# Shaping a minibinder against PssA

A tryptophan, with its broad aromatic ring, sits on a helix in the PLD phosphodiesterase domain of *Escherichia coli* PssA, a CDP-diacylglycerol--serine O-phosphatidyltransferase. That domain is the target of a 76-residue minibinder.

Target sequence: VDFFYAPADFRETLLEKIASAKQRICIVALYLEQDDGGKGILNALYEAKRQRPELDVRVLVDWHRAQRGRIGAAASNTNADWYCRMAQENPGVDVPVYGVPINTREALGVLHFKGFIIDDSVLYSGASLNDVYLHQHDKYRYDRYHLIRNRKMSDIMFEWVTQNIMNGRGVNRLDDVNRPKSPEIKNDIRLFRQELRD

Starting binder: SRREAERQLRRLIRRLRRGESLSSLVDELERAARSRRDRQIAGLATLALFAYKKFGLSEEEAVDLFLEIVDEVYAQ

Structure prediction before any mutation:
């Protein structure tokens, strides 16, 4: 088990794991922003999939947050718009970004787990597992980035994400320009949130 | 020690079953950690609590996984 104290060390390790992945990559985060960090991650995912088309690559982010514009921002300035542009620019290279439709309070714990499942490894930020505690602990210097090389943990997390999140009602690809609008799937979103609570 | 870490995790799981929030237990773990090793064990305990509460592992499955990883920490 490896622990990282600086975000740069974690990011470097993450990019190395993505580049060398052989079986699967599953990323769960609240959002994937179109900034230097997010661009680096998404570009690495596309390159890994291009080099190994059989690689299972999946990204899960919050459905509503990815489609949120900034106040006064141009209509095409969402993260989902960026995901669509990346898909359009990389035909034949499938890197799906799924939008998970969670409610504000009780579902936050599901996607505030920032986890990267890469082959038999799990990389995560401990602080991101508890955003409520992040707000209380903004000043603590002991936030940890964890690398856990354990096939059983990796399989359990991957199976849970795929069986309970990705196959959930109202989960759709954000990188699809033809994706349904939120009102069109309102009932599915409601049922999905009930299923997560149960 | 390994045995003490196991006992602590099992107590935390029982507190979850009795209705204490995952958030409050994780905060308690982080406040109690004093050394670098304590913080590592607390982080692993936090992950095991998520595995139990969110990922659907049984108590025994979560404890077994926790101890497997804790043994790696103590071997360092």

Nothing here is measured in a laboratory: all structures and effects on binding are computed. Each variant is made from the working design, the best so far, and compared with it. Residues belong to the binder unless marked as the target's.

## Helix 3 and its neighbours

Q: The starting binder has no reliable placement on the target, so the contacts of E30 (helix 2) and F55 (helix 3) are unknown. If E30K+F55M were the only difference, would binding remain the same?

A: Yes, it is predicted to stay about the same. The placement remains uncertain, and the starting binder stays as the working design.

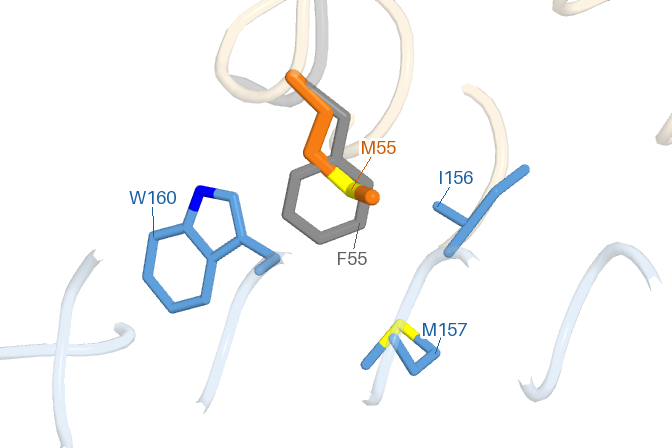
F55M near target I156, M157 and W160, with the old binder laid onto the new pose, the old side chain gray, the new one orange and target residues blue. Only one of the repeated predictions is pictured each time, with dashes for its possible hydrogen bonds; only those that persist from model to model count as bonds in the text.

Q: Like F55, E68 in helix 4 has no known partner yet. Would F55Y+E68H bind more weakly than the working design, or more strongly?

A: Probably neither; predicted binding is roughly equal. There is still no settled position to interpret, and neither mutation is kept.

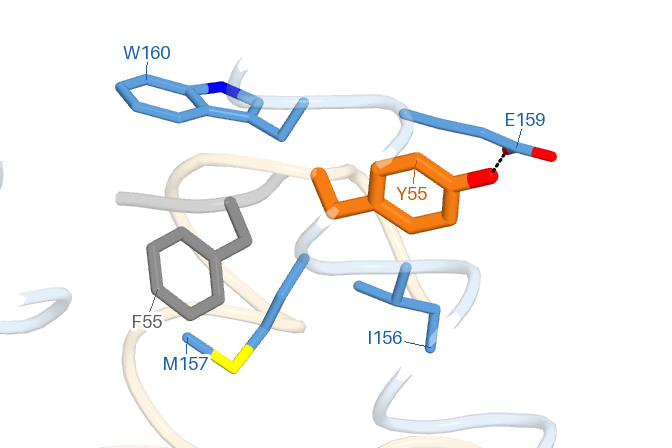
F55Y near target I156, M157, E159 and W160.

Q: F50I+F55M replaces two helix 3 aromatic rings whose contacts are unknown. How does this variant compare?

A: It is predicted to bind more tightly and becomes the working design. The binder now has a defined position, with M55 against target I156, M157 and W160, and I50 grazing target L108 and F113. Flexible methionine plausibly suits that hydrophobic patch. Since F55M brings no gain alongside E30K, the pairing may matter.

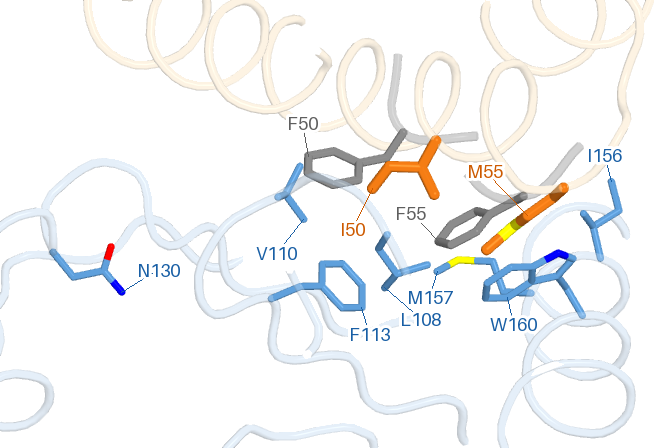
F50I+F55M with target L108, F113, I156, M157 and W160.

## Polar contacts around the target's strands

Q: E30 hydrogen-bonds to target S128 and, through backbone, to target R144. T46 in helix 3 rests on target Y124, and loop residue L57 on target I156. Would E30D+T46I+L57T leave binding unchanged?

A: No, predicted binding probably decreases, and the variant is dropped. D30 adds a salt bridge to target R144 but loses target S128, I46 has no lasting partner, and T57 only brushes target I156. These losses may outweigh the gains, which include a salt bridge from R39 to target D143.

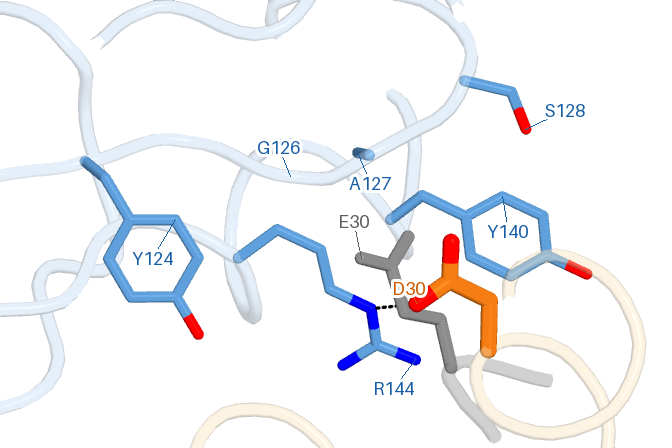
E30D with target Y124, S128 and R144.

Q: R39 in helix 3 lies against target F3, Y5 and R144, hydrogen-bonding to the tyrosine. E68 hydrogen-bonds to target N150 and forms a salt bridge with target K152. Would R39E+E68R bind more weakly or more strongly?

A: More weakly, the prediction says, so it is set aside. The binder can no longer be placed reliably. Arginine at 68 may repel target K152, although the two charge reversals cannot be judged separately.

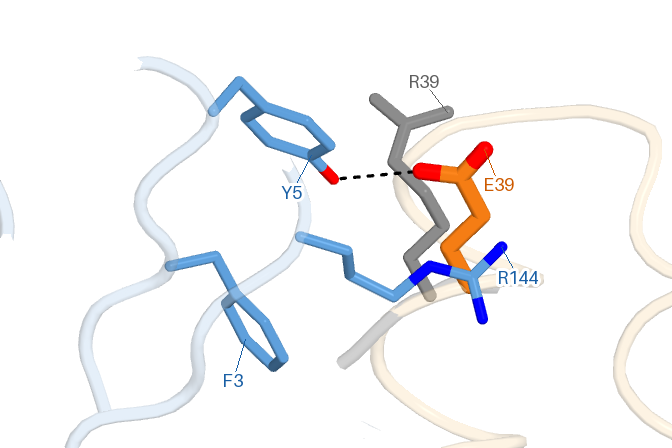
R39E with target F3, Y5 and R144.

Q: V26 in helix 2 grazes target V110, R39 has the contacts just described, and T46 rests on target Y124. How does V26S+R39F+T46W compare with the working design?

A: It is predicted to bind more weakly and is not kept. F39 meets target F3 and R144 but lacks the hydrogen bond to target Y5, while W46 presses on target G109 and Y124. The binder shifts, gaining contacts with target R105 while K54 loses its bond to target W160 and M55 leaves target M157. The bulky rings may lever helix 3 out of place.

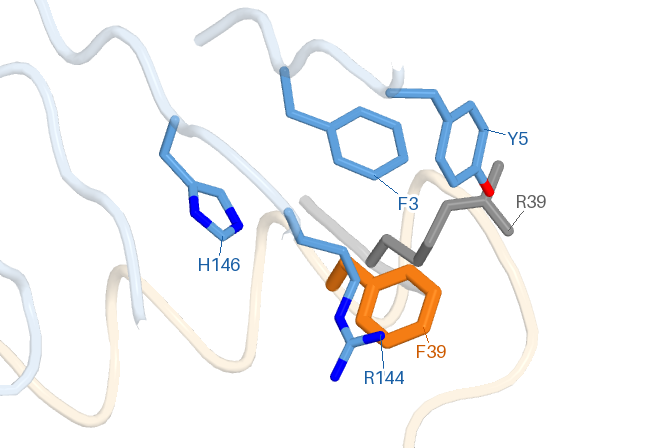
R39F with target F3, Y5, R144 and H146.

## Along the target's helix and nearby strands

Q: D27 in helix 2 skims target S128, A51 in helix 3 has no steady partner, and L65 in helix 4 sits on target K152 and M153. With only D27E+A51L+L65I changed, would binding stay the same?

A: No, it is predicted to increase, and all three mutations carry forward. E27 skims target N130, I65 keeps the leucine's partners, and L51 just reaches target M153, I156 and M157. I69 also gains target V1, while T46 loosens from target Y124. Leucine may fill hydrophobic space that alanine leaves empty, though no variant isolates it.

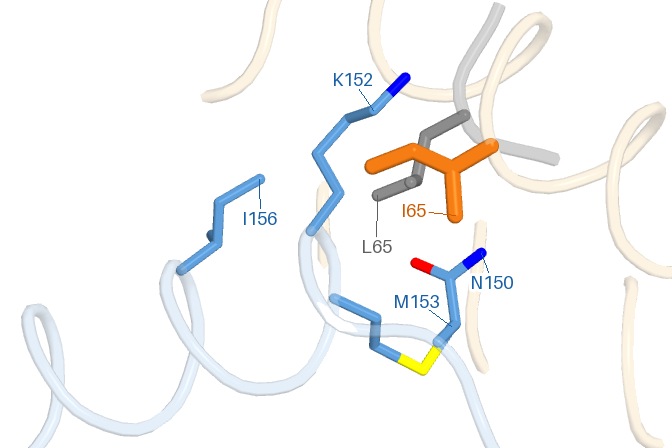
L65I with target N150, K152, M153 and I156.

Q: K54 in helix 3 makes a backbone hydrogen bond to target W160, and L57 leans on target I156. Would K54V+L57T be weaker or stronger?

A: Stronger, by prediction, making it the working design. V54 keeps the hydrogen bond and also nestles against the tryptophan. T57 touches target I156 only lightly, but L51 and M55 close in on that residue. Snugger nonpolar packing along the target's helix is a likely explanation.

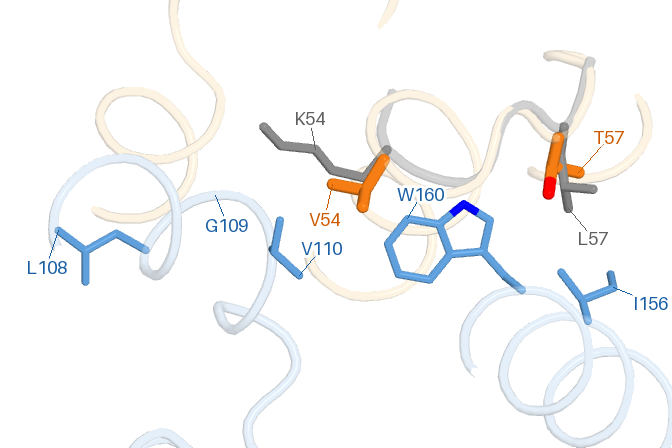
K54V+L57T with target L108, V110, I156 and W160.

Q: T46 now only grazes target Y124, as I50 does target F113. How does T46I+I50Q compare?

A: Its predicted binding is about the same, so the working design stands. I46 settles on target A127, and Q50 brushes target F113, Y124 and A127. E30 gains hydrogen bonds to target S128, while L44 loses target I148 and L47 loses target M153. Gains and losses may cancel.

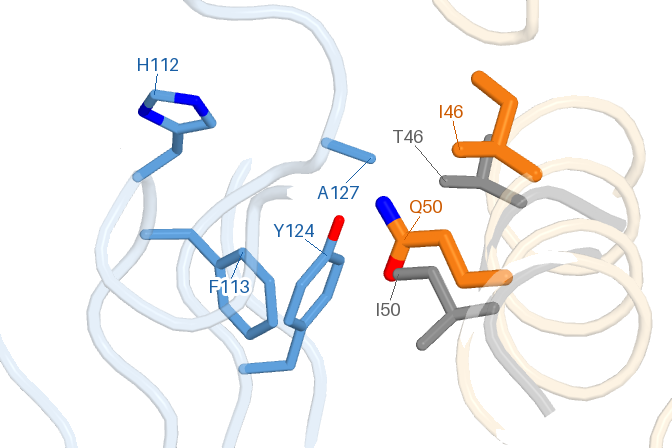
T46I+I50Q with target H112, F113, Y124 and A127.

Q: In helix 4, E61 lightly touches target I156, and I69 fits against target V1, I148 and N150. Would binding remain the same with E61D+I69L?

A: No, it is expected to decrease, and the variant is discarded. The shorter D61 has no steady contact, and L69 loses target N150. The binder shifts, adding helix 2 contacts but parting L44 from target I148 and V73 from target F3. Both mutations preserve chemical character, so reach or branching seems to matter.

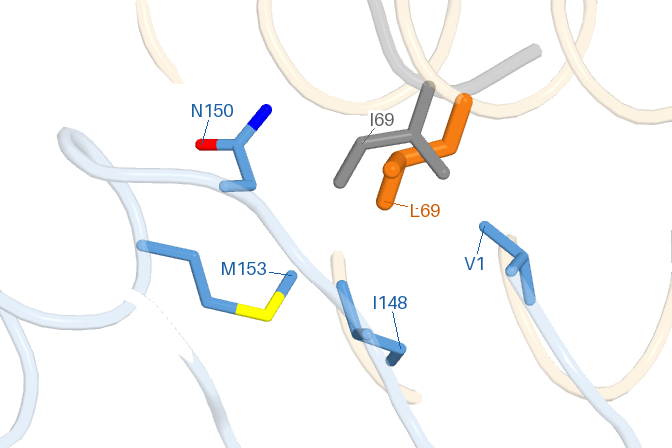
I69L with target V1, I148, N150 and M153.

Q: R36 in helix 3 forms a salt bridge with target D143. M55 covers target I156, M157 and W160, and I65 meets target K152 and M153. Would R36Y+M55S+I65N be weaker or stronger?

A: Far weaker in the prediction, and it is not kept. No dependable placement remains. Putting small polar groups at two hydrophobic contacts while removing a salt bridge probably strips away several supports at once.

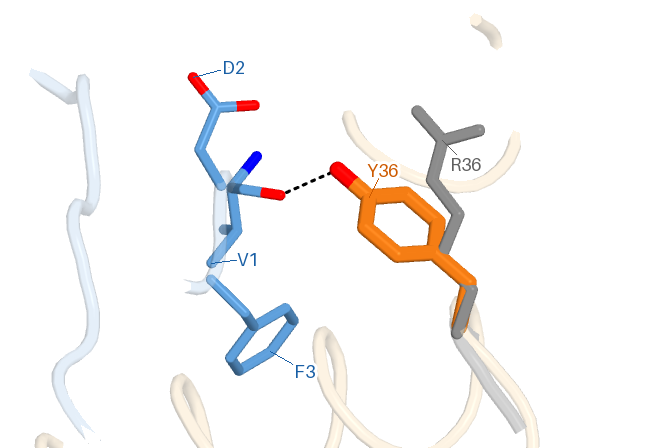
R36Y near target V1, D2 and F3, with the old binder laid onto the new pose.

## The early turns of helix 3

Q: R39 now makes only glancing contact with target Y142 and D143. How does R39Q alone compare with the working design?

A: It is predicted to bind slightly more tightly and carries forward. Q39 brushes target R144, and Q40 gains a hydrogen bond to target Y5. A neutral polar side chain may sit more comfortably beside the target's arginine than another positive charge does.

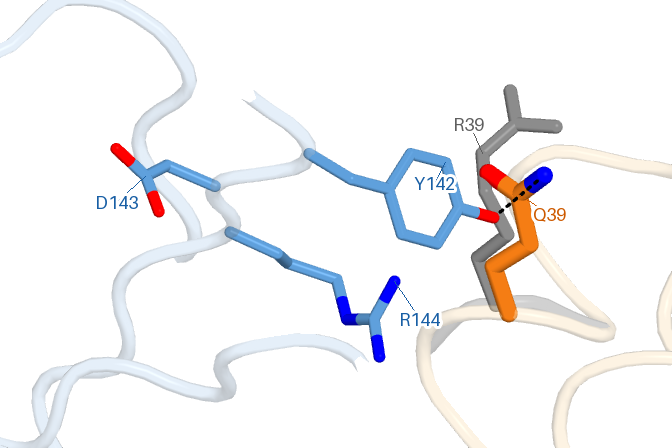
R39Q with target Y142, D143 and R144.

Q: Q40 rests on target F3 and hydrogen-bonds to target Y5, while G43 scarcely reaches target H146. If Q40E+G43E were the only difference, would binding stay the same?

A: No, it is predicted to increase slightly, and both mutations are kept. E40 preserves the glutamine's contacts. E43 lies against target R144 and H146, forming a salt bridge with the first and a hydrogen bond with the second. Q39 also gains a hydrogen bond to target R144. Complementary charge plausibly helps, though neither mutation is tested alone.

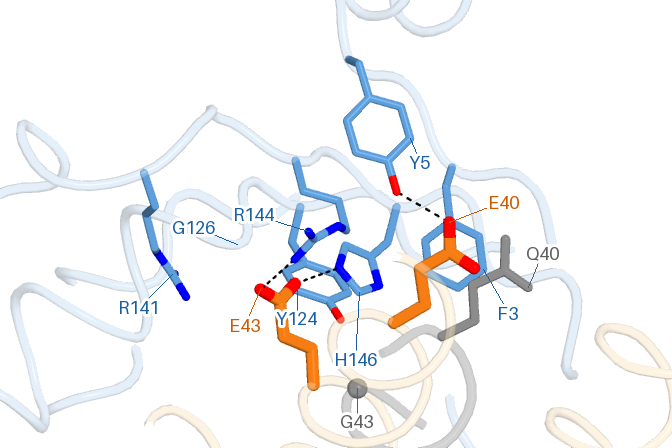
Q40E+G43E with target F3, Y5, R144 and H146.

Q: E40 touches target F3 and Y5, E43 engages target R144 and H146, and I65 sits on target K152 and M153. Would E40K+E43A+I65M be weaker or stronger?

A: Far weaker, as modelled, so the working design stays. K40 meets target F3, Y5 and H146 without the hydrogen bond. A43 touches target Y124 and H146 but cannot form a salt bridge, and M65 extends to target I156. The binder shifts, with M55 and E61 losing target I156 and Q39 losing its bond to target R144. Lost charge pairing and crowding by methionine could both contribute.

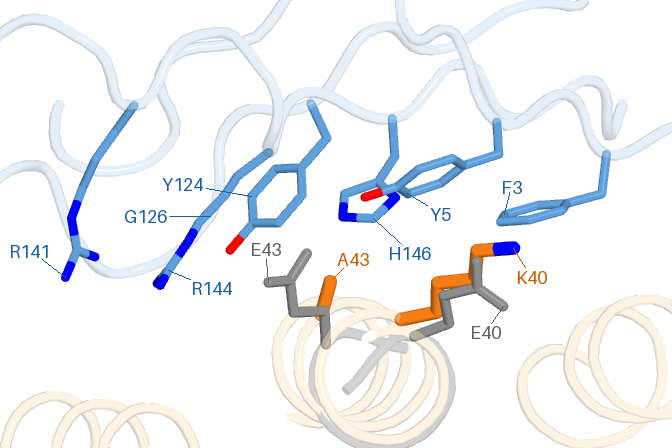
E40K+E43A with target F3, Y5, Y124, R144 and H146.

## The whole interface

The best design carries D27E+R39Q+Q40E+G43E+F50I+A51L+K54V+F55M+L57T+L65I. It is predicted to bind far better than the starting binder, with a confidently modelled interface.

Final binder: SRREAERQLRRLIRRLRRGESLSSLVEELERAARSRRDQEIAELATLALILYKVMGTSEEEAVDIFLEIVDEVYAQ

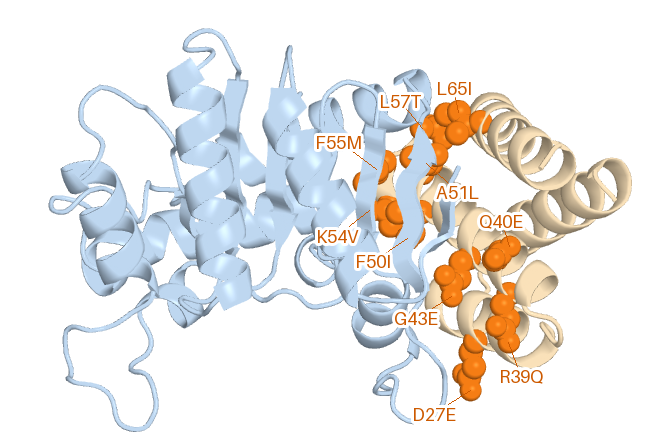
The final complex, with the target pale blue, the binder pale orange and side chains that differ from the start as orange spheres.

The predictions favor nonpolar side chains at 51, 54 and 55, facing target I156, M157 and W160. Isoleucines at 65 and 69 extend that surface over target M153 and I148, while L44, L47 and V73 cover the patch around target F3 and Y124.

Around this core, they favor matched polar partners: neutral Q39 and acidic E43 at target R144, a hydrogen bond from position 40 to target Y5, and acidic E68 at target N150 and K152. Positions 46 and 50 appear to tolerate some mid-sized replacements.

The changes to avoid, each seen only in combination, are large aromatics at 39 and 46, small polar residues at 55 and 65, positive charges at 40 and 68, and loss of the acid at 43. Even the conservative pair E61D+I69L weakens predicted binding, so shape deserves as much attention as chemistry.